# Fitting a minibinder to 8-oxo-dGTP diphosphatase

A single histidine, set in a loop near a glutamate-rich helix, marks the site on bacterial 8-oxo-dGTP diphosphatase where a 67-residue minibinder is modelled. All structures and binding outcomes here come from computation, not measurement.

Target sequence: MKHVTVAAAILIKDGKVFSAQRKDFGEMAKRWEFPGGKLEEGESGEAAIVREIKEELDTDIRVIKYLSTVEYQYKTFSITMSGYLCEILAGDLVLSEHLCAKWLGKDELYSVPWADADIPLVQAIEGMLV

Starting binder: QSPFEEVRAQLRPGASEAELRRLSRRAFRAYYAMAQGRPPPADSVNPEITQRLMRDFDRELAAVLAQ

Co-folded model of the target and the binder:
Amino acid sequence: MKHVTVAAAILIKDGKVFSAQRKDFGEMAKRWEFPGGKLEEGESGEAAIVREIKEELDTDIRVIKYLSTVEYQYKTFSITMSGYLCEILAGDLVLSEHLCAKWLGKDELYSVPWADADIPLVQAIEGMLV
Amino acid sequence: QSPFEEVRAQLRPGASEAELRRLSRRAFRAYYAMAQGRPPPADSVNPEITQRLMRDFDRELAAVLAQ
Repeated sequence: MKHVTVAAAILIKDGKVFSAQRKDFGEMAKRWEFPGGKLEEGESGEAAIVREIKEELDTDIRVIKYLSTVEYQYKTFSITMSGYLCEILAGDLVLSEHLCAKWLGKDELYSVPWADADIPLVQAIEGMLV
Repeated sequence: QSPFEEVRAQLRPGASEAELRRLSRRAFRAYYAMAQGRPPPADSVNPEITQRLMRDFDRELAAVLAQ
């Protein structure tokens, strides 16, 4: 059974959270997620998320704090995902890996089909939205 | 030179999937900009257009790398 360890960036601005739609490929095709990616060998979750957001969205961030870690079993793989609250230092979130993205307010939060593993993190941060 | 040939030119023998992905992400932004006049902005991009361009990009990149 394949296992991946990933970090996810939770970006909140003006009471809205950033969510991005996955490519139409694989088990989680077109699902919405907090952007991020796999940790590389010897890489901390904080370092991984800073690197991944620069690579995926051409955007510089810093980590504000660790929120929590989700363990989830998909059909074809298992995932350990650590979520980090982050802030944008520079950049315009230019896509390269996602089909589209949205800033979701409180009333819009569940208007997109979140990937299953992301749901516990969505629940954890919904009180921060307006 | 095309975004596909730039990936091929920069990709070293034995390169990891991570290295290919980094090169591909940069190249896709250029590819998208050539087709749409600007890079894919998160707040206004049409997902159907992005999906088509990603499929076309991935297909052409695979063909170029297989040569």

The binder meets the target through helix 2, helix 3 and the loop between them. Each round makes substitutions in the parent, the best design so far, and is judged against it. Target residues are always identified as such; all others are the binder's.

## Round 1: R29Y and P47I

R29Y in helix 2 and P47I in helix 3 are together strongly disfavored by the calculation. In the parent, R29 hydrogen-bonds to target S96 and the backbone of target E55, E56 and V94, while P47 rests on target L99 and C100. The variant cannot be placed reliably, and neither substitution can be blamed alone.

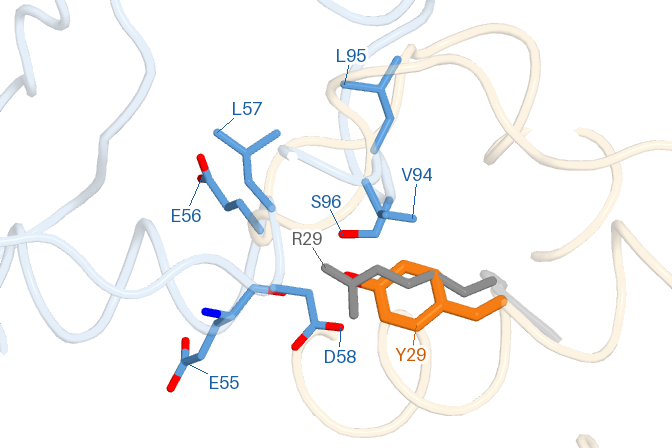
R29Y overlaid on the parent's pose, with the old side chain gray, the new one orange, and target residues including E55, E56 and V94 blue. The close-ups each come from a single predicted structure, whose polar contacts are dashed; the text follows the consensus of the predictions, so the two can differ.

## Round 2: A42W

With A42W in the loop, predicted affinity falls. The alanine fits against target F18, L93 and L95, whereas the tryptophan variant has no dependable pose. The indole may be too bulky for that space.

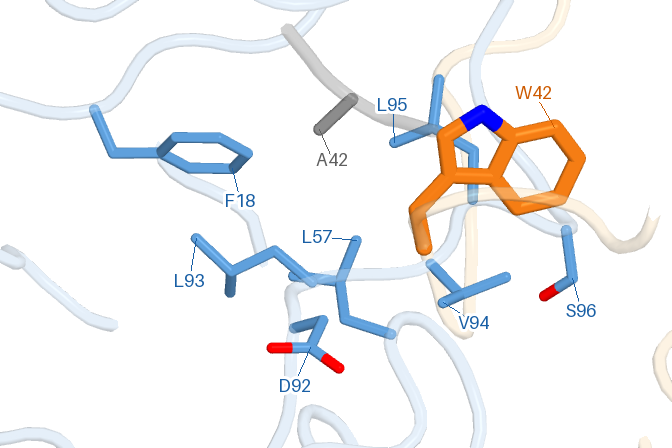
A42W overlaid on the parent's pose, near target F18, L93 and L95.

## Round 3: M54F

M54F in helix 3 improves the modelled interface. Methionine touches target K23, E97 and H98; phenylalanine keeps these and adds target S96 and L99. A broad, rigid ring probably covers this loop better, outweighing the loss of Q51's hydrogen bond to target D24. This variant becomes the parent.

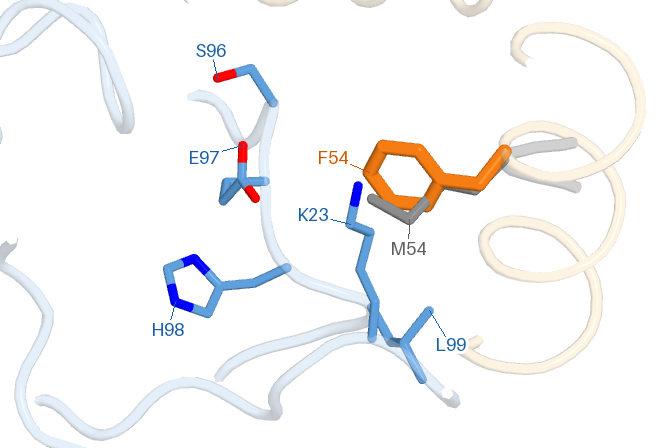
M54F beside target K23 and S96 through L99.

## Round 4: L20R and D43G

Combining L20R in helix 2 with D43G in the loop makes predicted affinity fall sharply. Before and after, position 20 has no stable contact and position 43 only grazes target A101, so direct contacts explain little. A42 and V45 lose their packing against target L95, perhaps because glycine loosens the loop, although L20R may also contribute.

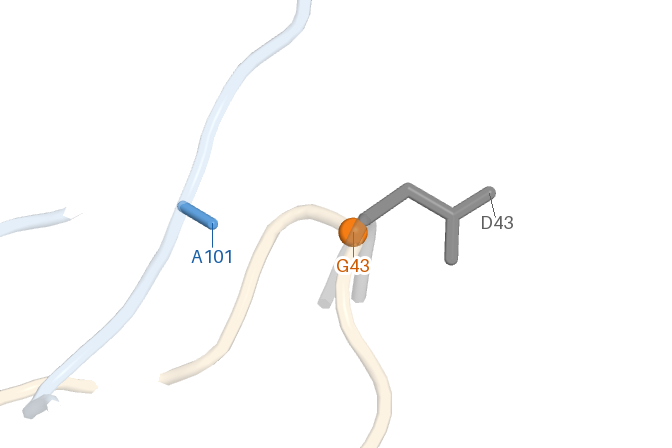
D43G beside target A101.

## Round 5: F54I

F54I is disfavored by the calculation. Isoleucine retains only target K23, giving up the ring's contacts with target S96 through L99. A shorter, branched side chain apparently cannot span this surface, even though it is hydrophobic.

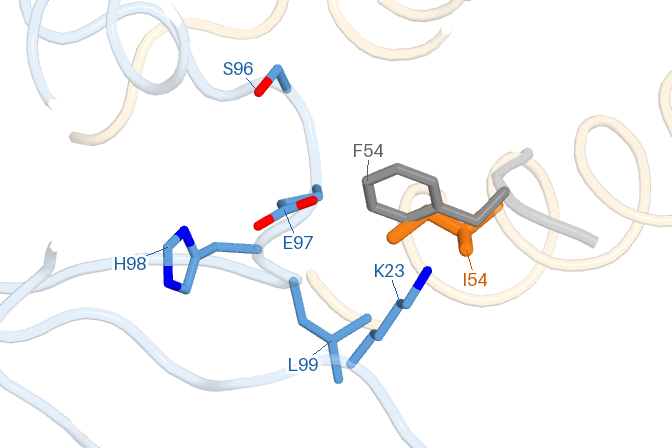
F54I with target K23 and S96 through L99.

## Round 6: R25L and Q51M

With R25L in helix 2 and Q51M in helix 3, the modelled interface deteriorates severely. The parent's R25 forms salt bridges with target E52, E55, E56 and E97, and Q51 lies against target D24. No reliable pose emerges for the variant. Removing the charge that faces this acidic cluster is a likely cause, but the pair does not isolate it.

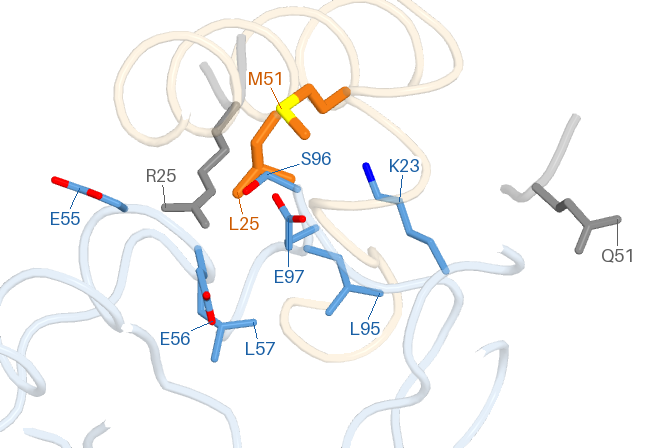
R25L and Q51M overlaid on the parent's pose, near target K23, E55, E56 and E97.

## Round 7: F4P and F54R

F4P in helix 1 is paired with F54R, and predicted affinity falls steeply. F4 has no lasting target contact, while F54 covers the target's histidine loop; the variant's placement is uncertain. Proline could disrupt helix 1, and arginine could be repelled by target K23.

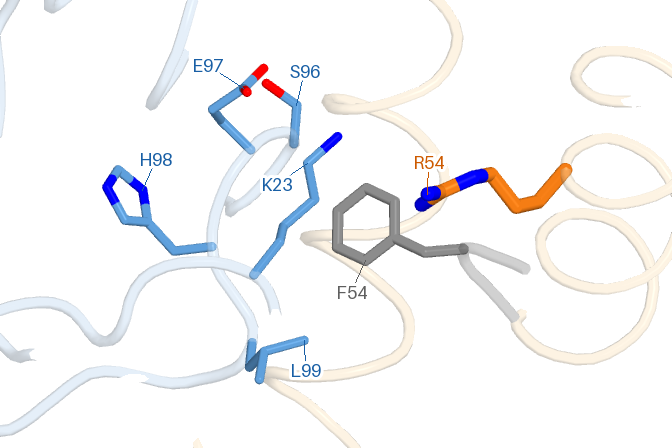
F54R overlaid on the parent's pose, near target K23, E97 and H98.

## Round 8: N46L and F54M

The loop substitution N46L, together with F54M, is heavily disfavored by the calculation. N46 only brushes target L99 in the parent, and the variant has no trustworthy pose. Restoring methionine undoes round 3, but the starting design docks with that residue, so N46L probably adds a cost of its own.

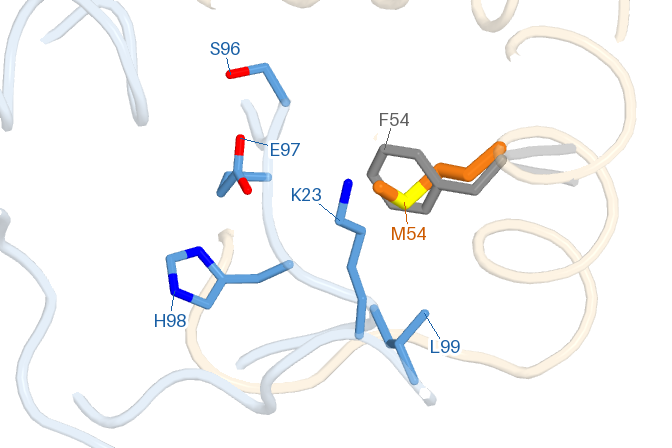
F54M overlaid on the parent's pose, near target K23 and S96 through L99.

## Round 9: Q51K

Under Q51K, the modelled interface deteriorates. Lysine turns a packing contact with target D24 into a salt bridge, but R29 loses its contact with target D58 and its hydrogen bond to the backbone of target V94. P47 also leaves target L99. These scattered losses seem to outweigh the new charge pair.

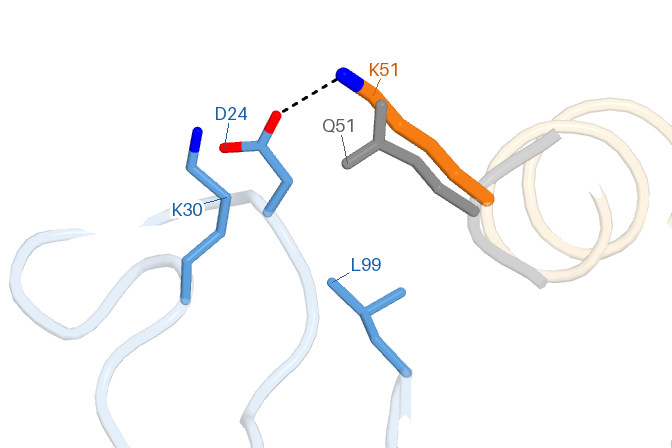
Q51K with target D24, K30 and L99.

## Round 10: T50V and F54M

When helix 3 takes both T50V and F54M, predicted affinity falls a long way. Valine still touches target L99 but lacks the hydroxyl with which threonine bonds to that residue's backbone. Methionine gives up the ring's contacts with target S96 and L99. The drop exceeds the gain in round 3, suggesting that the threonine's hydrogen bond matters too.

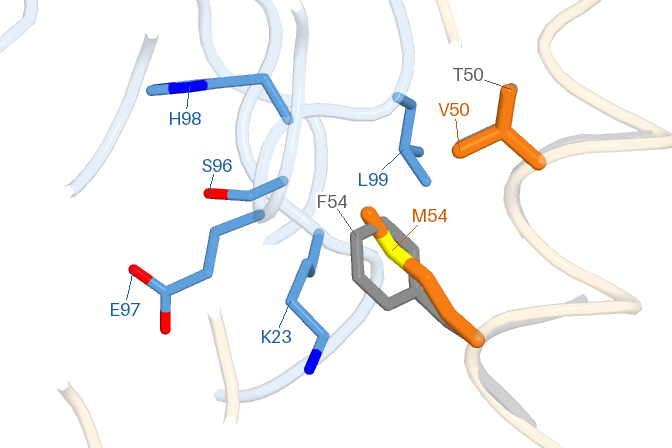
T50V and F54M beside target K23 and S96 through L99.

## Round 11: P41T and F54Y

With P41T in the loop and F54Y, predicted affinity rises greatly. P41 hardly reaches target L95, whereas T41 settles against target V94. Tyrosine keeps the ring's packing and adds hydrogen bonds to the backbone of target S96, E97 and H98.

Elsewhere, R25 and R29 gain packing, A42 leaves target F18, L93 and L95, and R21 approaches the similarly charged target R51. Either substitution could be responsible for the gain, and both pass into the new parent.

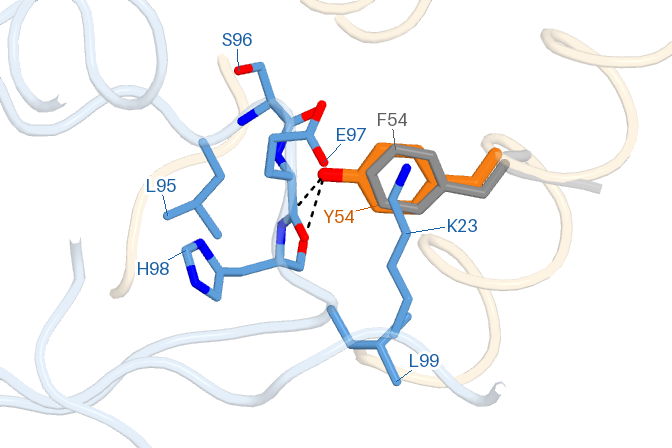
F54Y with target K23 and L95 through L99.

## Round 12: R29N

R29N makes the modelled interface deteriorate sharply. Arginine reaches the backbone of target E55, E56 and V94, linking two stretches of the site. Asparagine merely touches target S96. Although polar, it is probably too short to make those hydrogen bonds.

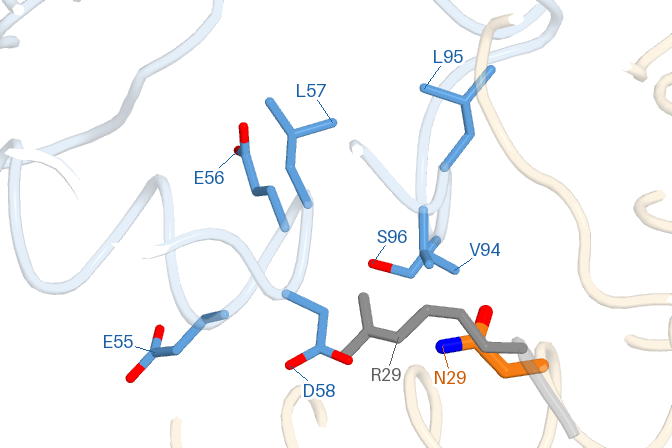
R29N near target E55, E56, V94 and S96.

## Round 13: M34L

M34L in helix 2 leaves predicted affinity about level. Neither side chain has a persistent target contact, which fits the neutral result. The parent is retained.

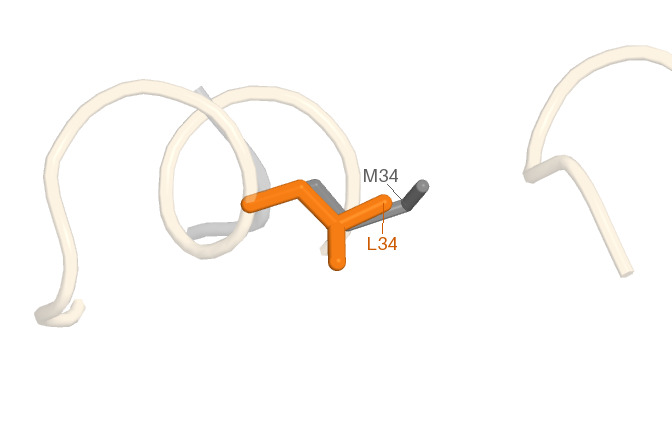
M34L, with no target residue near enough to draw.

## Round 14: Q36V

Q36V, also in helix 2, is neither favored nor disfavored by the calculation. This position makes no steady contact as either glutamine or valine, so the added hydrophobic surface appears to go unused. The substitution is not kept.

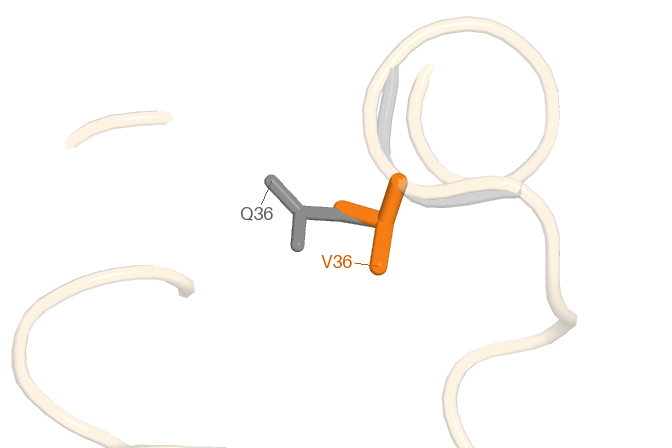
Q36V, with no target residue within drawing range.

## Round 15: R21K and Y54A

With R21K in helix 2 and Y54A, predicted affinity falls. K21 escapes the like charge of target R51 and skims target E97. Alanine loses the tyrosine's packing and hydrogen bonds, scarcely reaching target K23. The missing ring is the likelier cause, though this pair alone cannot show that.

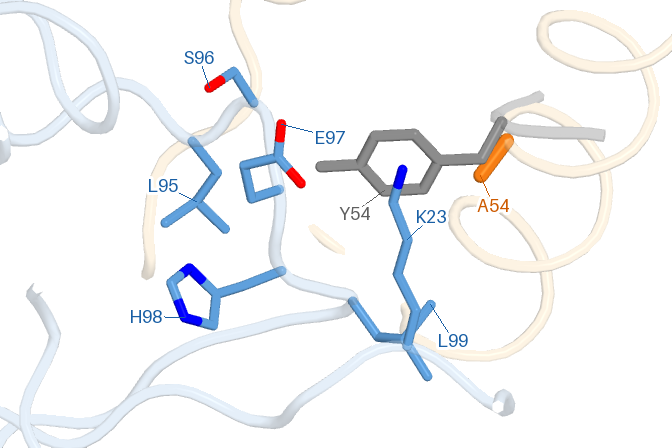
Y54A beside target K23 and L95 through L99.

## Round 16: N46D and Y54F

N46D with Y54F leaves the modelled interface about as good as before, and the parent stays. Position 46 still only grazes target L99. Phenylalanine preserves the packing but loses the backbone hydrogen bonds. Unless D46 compensates, the ring matters more than its hydroxyl, a reason not to credit round 11 to tyrosine alone.

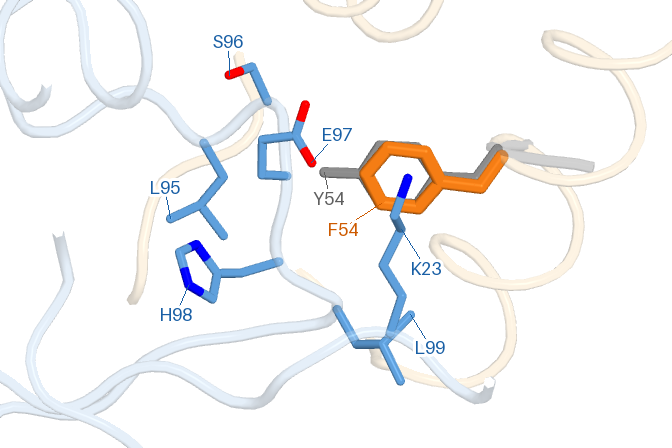
Y54F near target K23, S96, E97 and H98.

## Round 17: R21K

With R21K alone, predicted affinity holds roughly steady, and the parent is unchanged. Trading proximity to target R51 for a faint contact with target E97 brings no evident benefit. This points to Y54A as the cause of the loss in round 15.

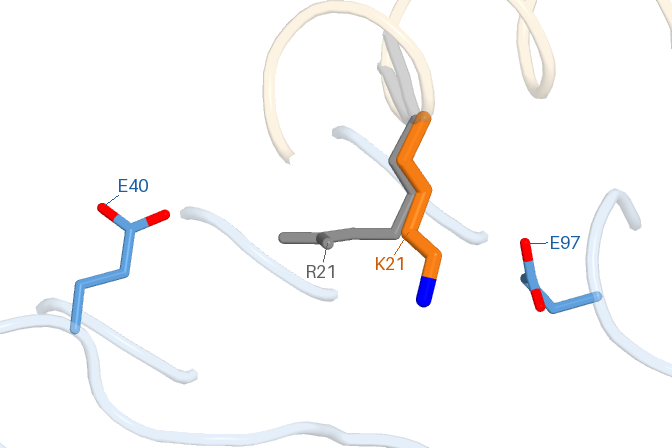
R21K with target E40 and E97.

## Round 18: R29Y

On its own, R29Y is strongly disfavored by the calculation. Tyrosine lies against target V94 but makes none of arginine's hydrogen bonds. Taken with R29N, this suggests that neither bulk nor polarity replaces a long side chain tipped with several hydrogen-bond donors.

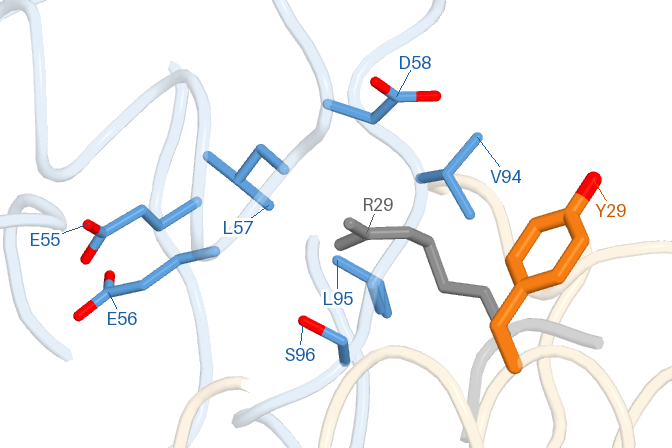
R29Y beside target E55, E56, V94 and S96.

## Round 19: R25V

After R25V, predicted affinity falls drastically, so the parent stands. Valine touches target S96 and E97 but cannot form salt bridges. R21 now pairs with target E52, E55 and E56 without rescuing the design, which suggests that the positive charge must come from the proper position.

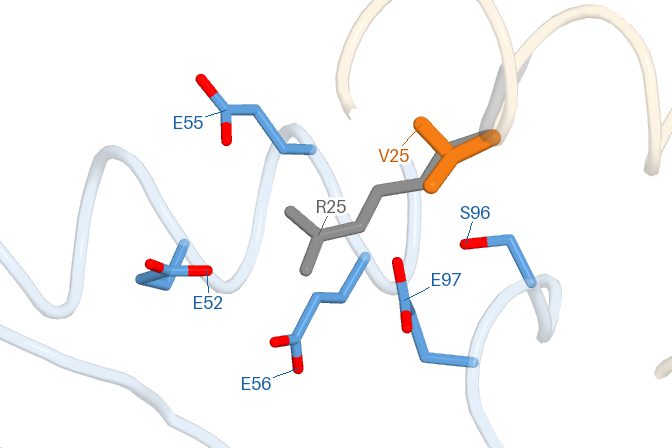
R25V among target E52, E55, E56, S96 and E97.

## The resulting design

The best design overall comes from round 11. It differs from the start by P41T and M54Y, and its predicted affinity is far higher, with a confidently modelled interface.

Final binder: QSPFEEVRAQLRPGASEAELRRLSRRAFRAYYAMAQGRPPTADSVNPEITQRLYRDFDRELAAVLAQ

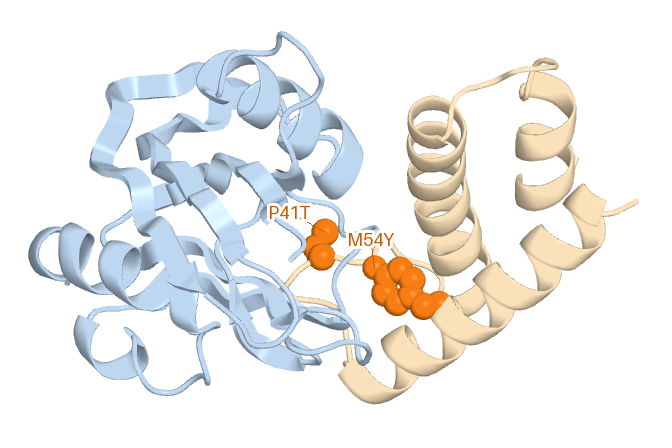
The whole complex, with the target pale blue, the binder pale orange, and the P41T and M54Y side chains as orange spheres.

## What this target wants from a binder

The predictions favor two arginines on helix 2: R25 to pair with the target's glutamate cluster, and R29 to hydrogen-bond to its exposed backbone. On helix 3 they favor an aromatic ring at position 54, tyrosine or phenylalanine, spread across target K23 and S96 through L99.

Smaller residues line the rest of the modelled interface. P40 makes a backbone hydrogen bond with target L95, and V45 and P47 rest against target C100. Threonine appears useful at positions 41 and 50, though neither is tested alone.

The calculations argue against replacing either key arginine, giving up the ring at 54, crowding position 42 with tryptophan, or gaining a salt bridge through K51 at the expense of existing contacts. The substitutions tried at peripheral positions 21, 34 and 36 make little predicted difference.